The target was a bacterial DUF4085 family protein, possibly a single domain of it: MINRIYQNKLGVTKFNKYFSYLKDIRDEIDPYIYEFFSDERKYQLRGEKTLHDSWIQDFKISRELKTVENTNSSIELRLLLADWENVLILNYYDAFFEKIPLEIFDEQHLQNDLLVHELQWDQQTKRYRHIICFDNDVDLVINFAAFKYSYINAKQI

The starting binder was a nanobody, numbered here sequentially, like the target: QVQLVESVGGLVQPGDSLRLSCAASGPDFDEYSFAWFRQVPGKEREFVSHIKASGRTKYADSVEGRFTISRDSAKRTVYLQMNTLAPEDTAAYYCAASRGFIRRPRDPSGYASWGQGTLVTVSS

Predicted structure:
């Protein structure tokens, strides 16, 4: 679960401990991943790059043959951003859901807005966790080894 | 800390409309999410509607299509437009606010600040 992004006594969400943590692990992790997750614009209450208040548009799990003896799974998560014009596509490689609650599909009338999200690095396994908290206690946890992202205009196609 | 003051409610007839306002004093209005709850004596507070800092809105099923929540940053005010009022809408209405994210926006415990409440009576 998230543990470095927190609310203070006044109910205000604070990111200082989390961004300090990211700086501490910067030299151990992929610079591309560091640049995405350390960008404060990804966490703002408003803005064209923020994940805050986005909705899951869809997701896809795919199996890929990496060698003749192995297969890997990838996850593609598409977030419709709060501006209703842009989609953020998150691609996680060598990945699996550690947590995907069934409520994400049952709460059609309750809009599951993304609230906060947090990257965690496991030095022993050399794997990442992306913890994504939505409202109504709907949380996703994705474990992965590699990551790419892109922004597209939702009106494309 | 935000302080919330609701407008005066009223006595109306079935089918009437009424607009409630909630004046929010204090800094950083645009950082707050707001909600309306209502309470009938002897029952728990019931979620009516909320509006996030982003402008996104949600409604209880019982009021969707009839009620509209909105916010005005220049006036630092949140509104609840109540149309097609029915006797079952009779309640004390409360404005509520919280700064930052709210994990359970339909639960009163998700909100740090509350107005005094205002009575809306729809005659039967």
């Amino acid at each position: 679960m998230i543990n470095r992004i927190y609310q203070n006594k006044l109910g205000v969400t604070k990111f200082n401990k989390y961004f300090s943590y990211l700086k501490d692990i910067r030299d151990e992790i992929d610079p591309y991943i560091y640049e995405f997750f350390s960008d404060e614009r990804k966490y703002q209450l408003r803005g064209e790059k923020t994940l805050h208040d986005s909705w899951i548009q869809d997701f896809k799990i795919s199996r890929e043959l990496k060698t003749v003896e192995n297969t890997n799974s990838s996850i593609e998560l598409r977030l419709l951003l709060a501006d209703w014009e842009n989609v953020l596509i998150l691609n996680y490689y060598d990945a699996f859901f550690e947590k995907i609650p069934l409520e994400i599909f049952d709460e059609q009338h309750l809009q599951n807005d993304l609230l906060v999200h947090e990257l965690q690095w496991d030095q022993q396994t050399k794997r990442y966790r992306h913890i994504i908290c939505f409202d109504n206690d709907v949380d996703l946890v994705i474990n992965f080894a590699a990551f790419k992202y892109s922004y597209i205009n939702a009106k494309q196609i | 800390q935000v302080q919330l003051v609701e407008s005066v409610g009223g006595l109306v007839q079935p089918g009437d409309s009424l607009r409630l306002s909630c004046a929010a004093s204090g800094p950083d209005f645009d950082e707050y999410s707001f909600a309306w709850f209502r309470q009938v004596p002897g029952k728990e507070r019931e979620f009516v509607s909320h509006i996030k800092a982003s402008g996104r809105t949600k409604y209880a099923d019982s009021v969707e299509g009839r009620f509209t929540i909105s916010r005005d940053s220049a006036k630092r005010t949140v509104y609840l437009q109540m149309n097609t009022l029915a006797p079952e809408d009779t309640a004390a209405y409360y404005c509520a606010a919280s700064r930052g994210f709210i994990r359970r926006p339909r639960d009163p415990s998700g909100y740090a600040s509350w107005g005094q409440g205002t009575l809306v009576t729809v005659s039967s």

All structures and binding effects below were computed, and none was measured.

## Design 1: F101L and R106Y

Both swaps lay in the binder's CDR3. The starting nanobody had no reliable pose, so neither old residue had contacts to assign. The predicted effect on binding was about nil, and the start remained the current lead.

L101 lay against the target's T13, L115 and V116, its backbone hydrogen-bonding to Q7 and T13, while Y106 rested on target N136. Leucine suits such a greasy patch, but these contacts brought no clear gain.

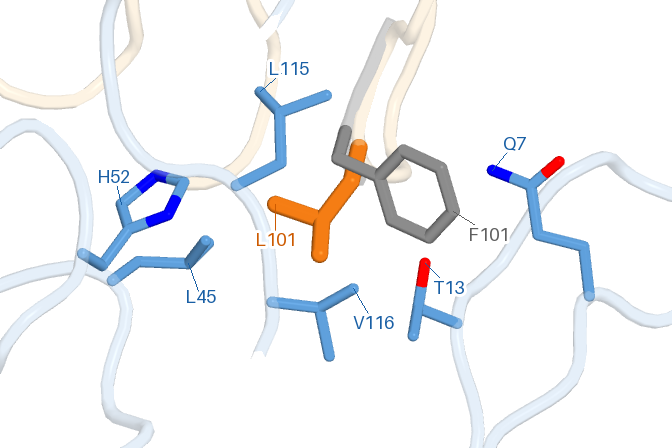
F101L near target Q7, T13, L115 and V116, with the old side chain gray, the new one orange and target residues blue. Throughout, dashed lines are the polar contacts of just the one model drawn; the text follows the consensus of the predictions, so the two can differ.

## Design 2: D30M and E31L

These swaps made two acidic CDR1 residues hydrophobic, neither having known partners. In the model, the pair looked like a wash and was not kept. The binder still had no settled placement, so contacts could say nothing more.

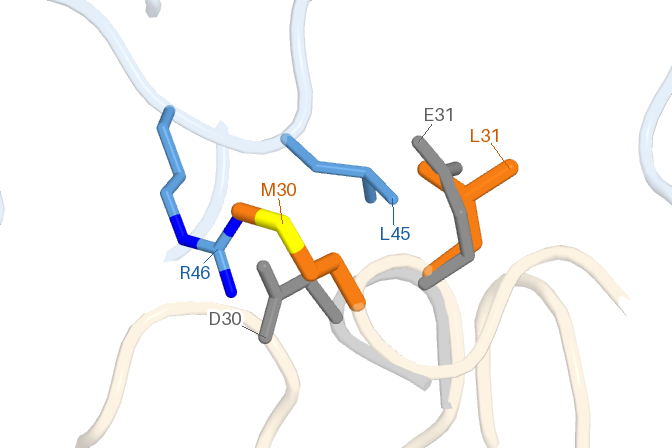
D30M and E31L, with target L45 and R46.

## Design 3: R99E and R104D

Two CDR3 arginines, also without assignable contacts, became acids. Against the target, this made for a worse predicted binder, and the start stayed in front. No dependable pose emerged to show which charge reversal was responsible.

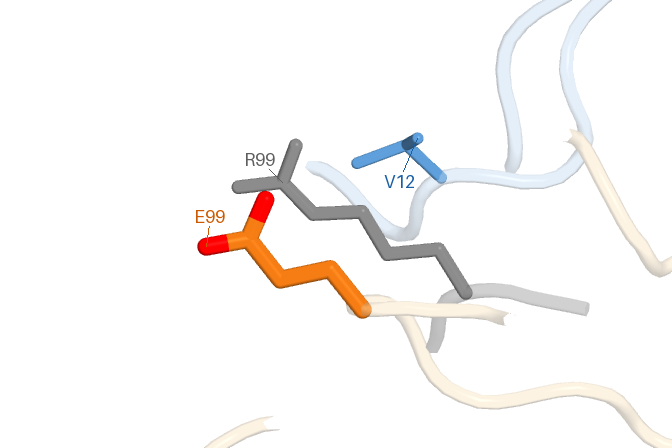
R99E, with target V12.

## Design 4: D30T, R99Q and P105K

One CDR1 swap joined two in CDR3, all at positions with no established contacts. I'd call the set neutral for predicted binding, and it was dropped.

The backbone of T30 hydrogen-bonded to target R46, Q99 leaned on target V12, and K105 formed a salt bridge with target D135. The charge pairing was sensible, but the design as a whole gained little.

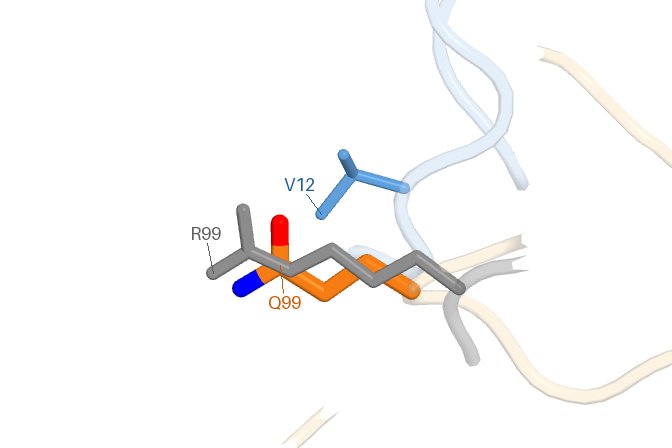
R99Q beside target V12.

## Design 5: K52R and K58Q

Two CDR2 lysines, as yet without known partners, were replaced. For this variant, the computed strength of binding stayed about level, leaving the lead unchanged.

R52 formed salt bridges with the target's D53, D113 and D135, and Q58 hydrogen-bonded to D135. Arginine's broad, positive tip fits an acidic cluster, though any benefit may have been offset by the charge lost at binder position 58.

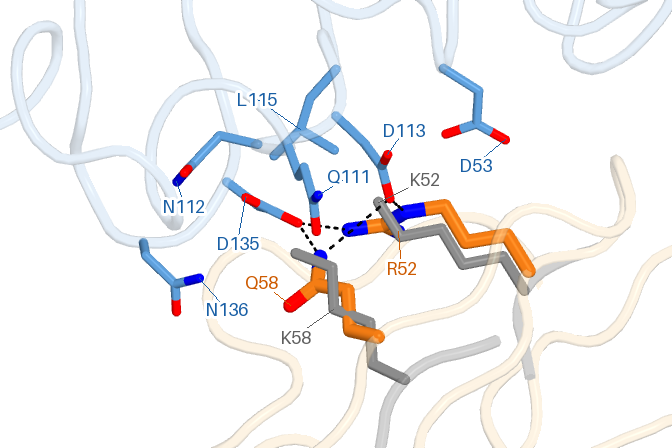
K52R and K58Q near target D53, D113 and D135.

## Design 6: E31Q and A53L

The binder lost a charge in CDR1 and gained bulk in CDR2, where the old contacts were likewise unknown. No real change in predicted binding followed, and neither swap was retained.

Q31 found no lasting partner. L53 nestled against target L45 and hydrogen-bonded to target R46 through its backbone, a bond that needs no particular side chain.

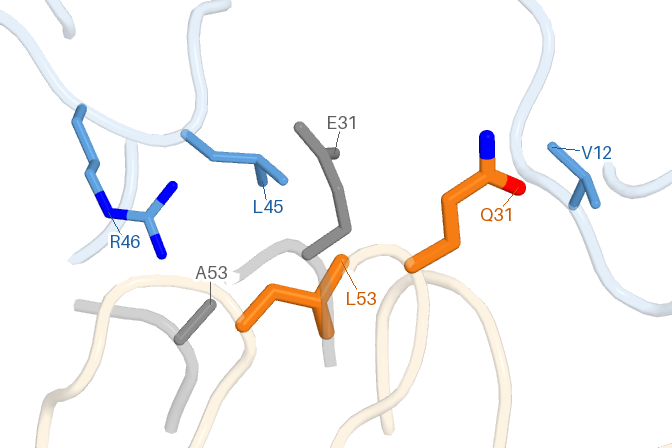
A53L and E31Q, with target V12, L45 and R46.

## Design 7: K52V, K58R and I102F

Two CDR2 swaps came with one in CDR3, again with no reliable earlier contacts for comparison. Checked computationally, they looked like an even trade, so the start remained the current lead.

V52 rested on target D53 but could not pair with its charge. R58 formed salt bridges with target D113 and D135 and reached the backbone of Q111, perhaps compensating. F102 only grazed target Q7 and L115.

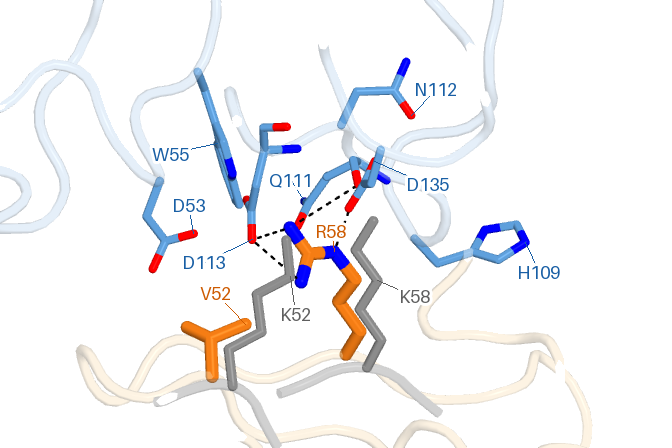
K58R and K52V near target D53, Q111, D113 and D135.

## Design 8: R103N and P105H

These CDR3 swaps replaced an arginine and a proline whose partners were undefined. Together they made for a better predicted binder, which became the current lead.

H105 sat against target D135 and hydrogen-bonded to it through both side chain and backbone, whereas N103 merely brushed target Q7, L115 and D135. Proline has no backbone NH to donate, so replacing it may have helped seat the loop. Yet lysine there had brought no gain in design 4, and neither of the present swaps was tested alone.

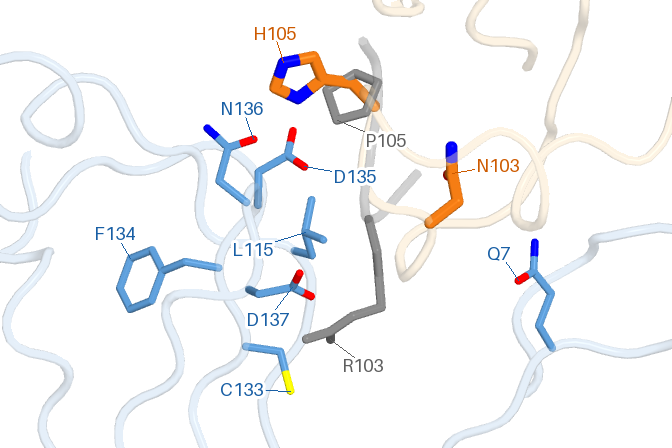
R103N and P105H near target Q7, L115, D135 and N136.

## Design 9: R99E, F101Y and N103R

In the current lead, R99 lay on target V12. F101 sat among the target's T13, F15, Q44, L45, H52 and V116, and N103 made only glancing contact. I'd call these three swaps a winner for predicted binding, and all were carried forward.

E99 hydrogen-bonded to target Q7 and T13 while still touching V12. Y101 kept most of the ring contacts and added a hydrogen bond to the backbone of target Y43, something phenylalanine's side chain cannot do. The restored R103 lay along target L115 and C133, bonded backbone to backbone with N136, and formed salt bridges with D137 and D139. Binder S54 also gained a bond to target D53, while G100 and I102 lost contacts.

Each swap plausibly contributed. R99E had also been in design 3, which suggests that the trouble there came from R104D or the different background.

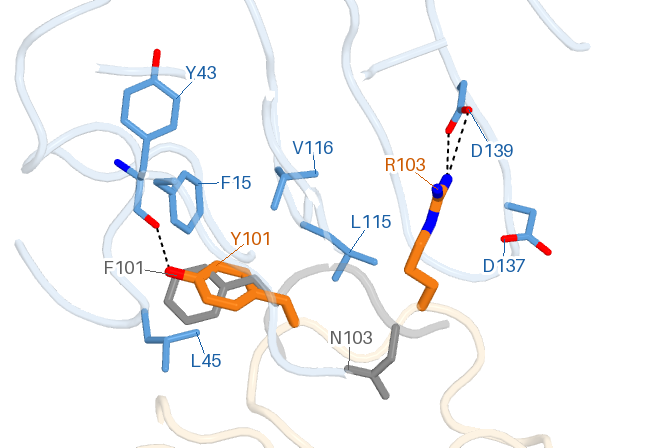
F101Y and N103R, with target F15, Y43, L45, D137 and D139.

## Design 10: I102V, R103W and R104S

Binder I102 had scarcely touched the target, but R103 and R104 both paired with target D137, and R104's backbone bonded to D135. For this variant, the predicted strength of binding shrank, and design 9 stayed the current lead.

W103 lay against target Q7, T13, L115 and V116, S104 had no steady partner, and V102 remained peripheral. Despite some new CDR2 contacts, leaving D137 without either arginine probably cost more than the tryptophan recovered.

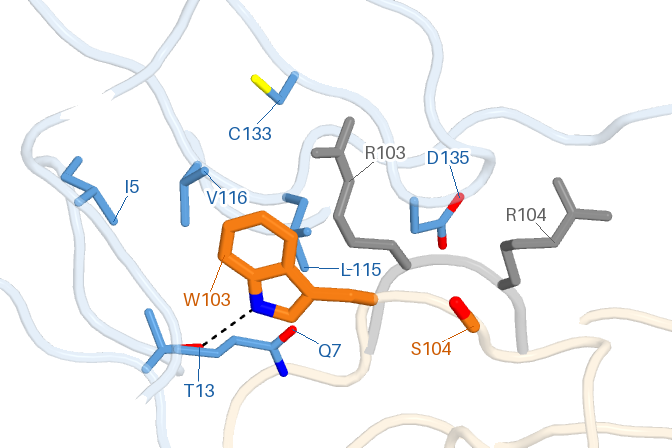
R103W and R104S near target Q7, T13, L115 and D135.

## Design 11: E31Y, E99Q and Y101N

Binder E31 had formed a salt bridge with target R46, E99 had bonded to Q7 and T13, and Y101 had filled the patch around F15 and L45. What followed was a large impairment of predicted binding, and the swaps were discarded.

The model could no longer place the binder reliably. Losing two charges and a well-packed ring together may have removed too much support, but the blame could not be divided.

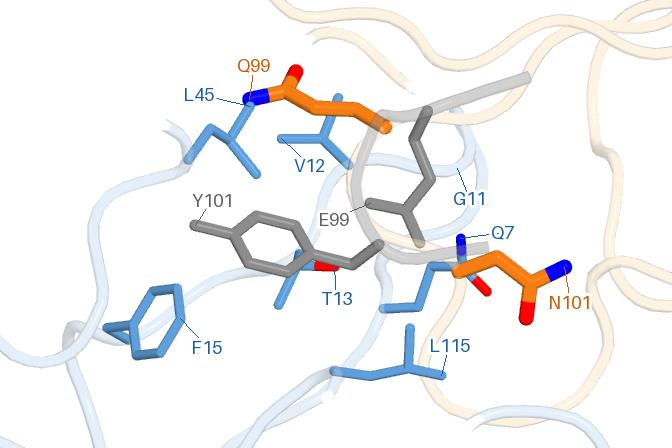
Y101N and E99Q, with target Q7, T13, F15 and L45.

## Design 12: Y101V and R104Y

Binder Y101 had occupied the largely hydrophobic patch and bonded to target Y43, while R104 had engaged target D135 and D137. Modelled together, the swaps looked like a severe downgrade and were not kept.

Again no trustworthy pose remained. Valine is hydrophobic but probably too short to stand in for the ring, and tyrosine cannot supply arginine's charge.

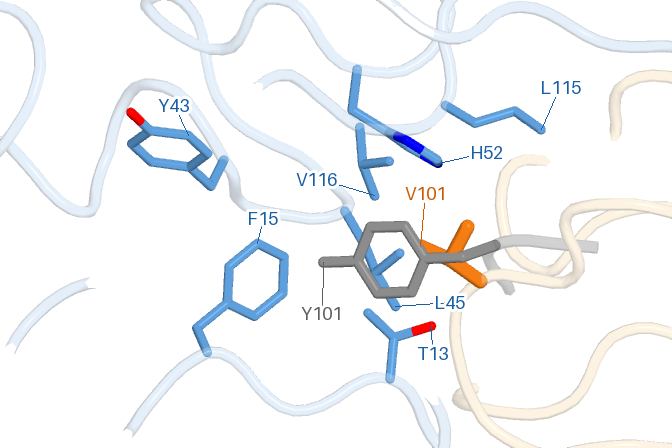
Y101V, with target F15, Y43, L45 and V116.

## Design 13: R56A, I102M and R104Y

In CDR2, R56 had lain against the target's D53, W55 and W84 and paired with D113. Binder I102 was marginal, and R104 paired with target D137. The three swaps made for a weaker predicted binder, so the lead held.

A56 lost touch with the target and M102 stayed at the fringe. Y104 kept the backbone bond to target D135 and hydrogen-bonded to D137, but without a salt bridge. Removing two arginines from an acidic surface likely explained the decline. Because a pose survived R104Y here, Y101V became the stronger suspect in design 12.

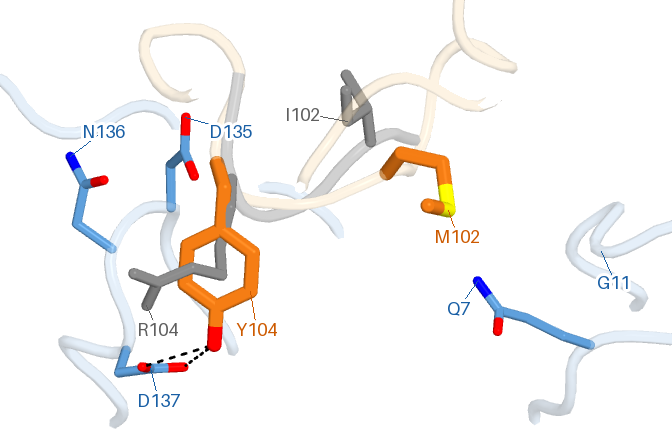
R104Y and I102M near target Q7, D135, N136 and D137.

## Design 14: S54K and R106E

Binder S54 had hydrogen-bonded to target D53, while R106 had no regular partner. I'd call this pair a heavy loser for predicted binding, and it was set aside.

K54 lay against target R46 and A82 instead of bonding to D53, and the salt bridge from binder E31 to R46 disappeared. A long, positive side chain beside that arginine may have crowded and repelled it. E106 touched nothing steadily, though its reversed charge could also have mattered near an acidic surface.

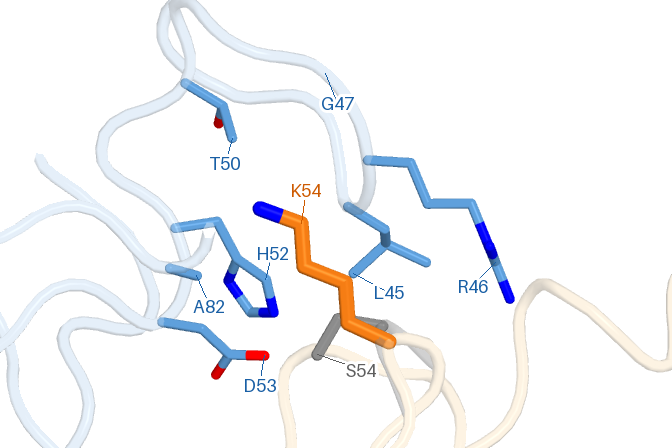
S54K, with target R46, D53 and A82.

## Design 15: K58R and R103W

Binder K58 had engaged target D113 and the backbone of Q111, and R103 had reached target D137 and D139. For this variant, the computed strength of binding fell sharply, leaving design 9 in the lead.

R58 kept the lysine's partners and added target D135. W103 left the acids for target I5, Y6, Q7, L115 and V116, and the pose shifted. Binder Y101 gained hydrogen bonds, but D30 and S54 lost theirs. The tryptophan seemed the likelier cause, since R58 preserved its interactions.

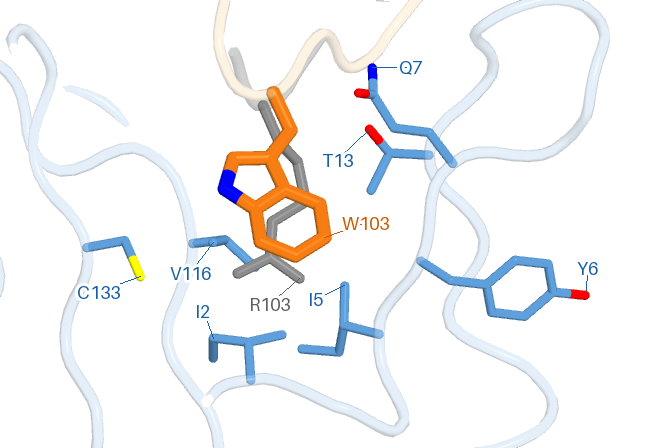
R103W near target I5, Y6, Q7 and V116, with the old binder laid onto the new pose.

## Design 16: E31I and R103F

These swaps replaced the binder's salt-bridge partners for target R46 and for target D137 and D139. Predicted binding was greatly impaired, and both were rejected.

I31 made no lasting contact, and F103 settled against target Y6, Q7, T13, L115 and V116. The pose shifted, and binder D30, A53 and S54 lost hydrogen bonds. Like tryptophan, phenylalanine appeared to draw position 103 away from the acids, although the loss of E31 may have contributed too.

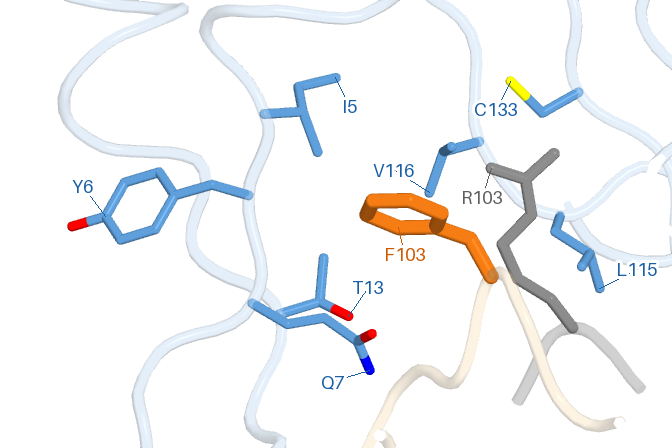
R103F near target Y6, Q7, L115 and V116.

## Design 17: G110K and A112T

Neither of these small residues late in CDR3 had touched the target consistently. In the model, the pair looked like an upgrade, and it became the current lead.

K110 and T112 also stayed clear of the target, so direct contacts did not explain the gain. Elsewhere, binder K52 and R104 gained interactions with target D135, while R103 lost its links to N136 and D139. A change in loop shape or overall charge might have been responsible.

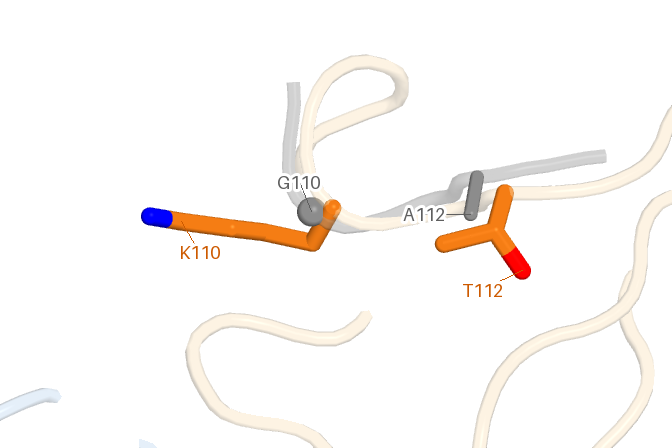
G110K and A112T, with no target residue close enough to be drawn.

## Design 18: K52R and D107E

Binder K52 had paired with the target's D53, D113 and D135, while D107 had no steady target contact. Both swaps preserved charge. They made for a much worse predicted binder and were not kept.

R52 retained the salt bridges and E107 stayed off the interface, but binder E99 lost hydrogen bonds to target Q7 and T13. A subtle repositioning is possible, though the contacts hardly explained so large a drop, and K52R had been part of a neutral pair in design 5.

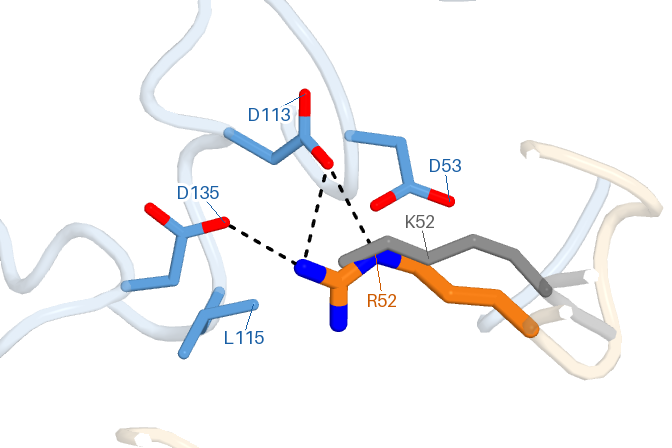
K52R, with target D53, D113, L115 and D135.

## What this target wants

The best binder was design 17, which carried R99E, F101Y, P105H, G110K and A112T: QVQLVESVGGLVQPGDSLRLSCAASGPDFDEYSFAWFRQVPGKEREFVSHIKASGRTKYADSVEGRFTISRDSAKRTVYLQMNTLAPEDTAAYYCAASEGYIRRHRDPSKYTSWGQGTLVTVSS

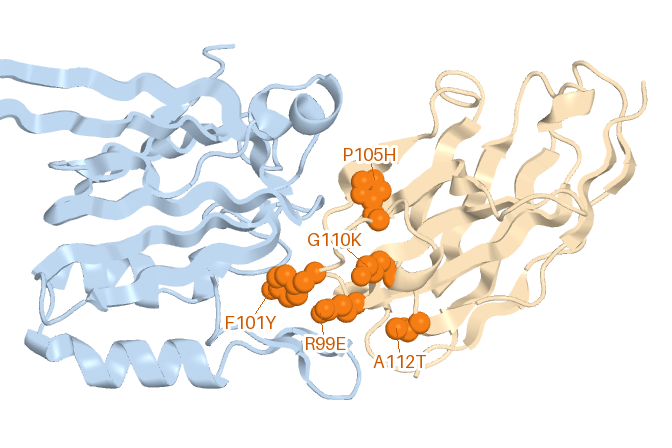
The whole final complex, with the target pale blue, the binder pale orange and side chains that differ from the start as orange spheres.

Its predicted binding was far better than the start's, though the modelled interface was only moderately certain and no swap was tested alone.

The predictions favored positive side chains facing the target's acids: binder K52, R56 and K58 around target D53, D113 and D135, and binder R103 and R104 at target D137. Binder H105 added a hydrogen bond to target D135. They also favored a ring at binder position 101, with tyrosine covering target F15, L45 and V116 and reaching the backbone of Y43. Around these, binder E99 bonded to target Q7 and T13, E31 paired with target R46, and the small, polar S54 met target D53. Binder K110 and T112 were favored as a pair, for unclear reasons.

Once the binder had a settled pose, the predictions went against designs that shrank position 101, put an aromatic at 103, removed the charge at 31, 56 or 104, or placed lysine at 54. They favored keeping charges matched across the interface over trading them for extra hydrophobic contact, and even charge-preserving swaps could be costly.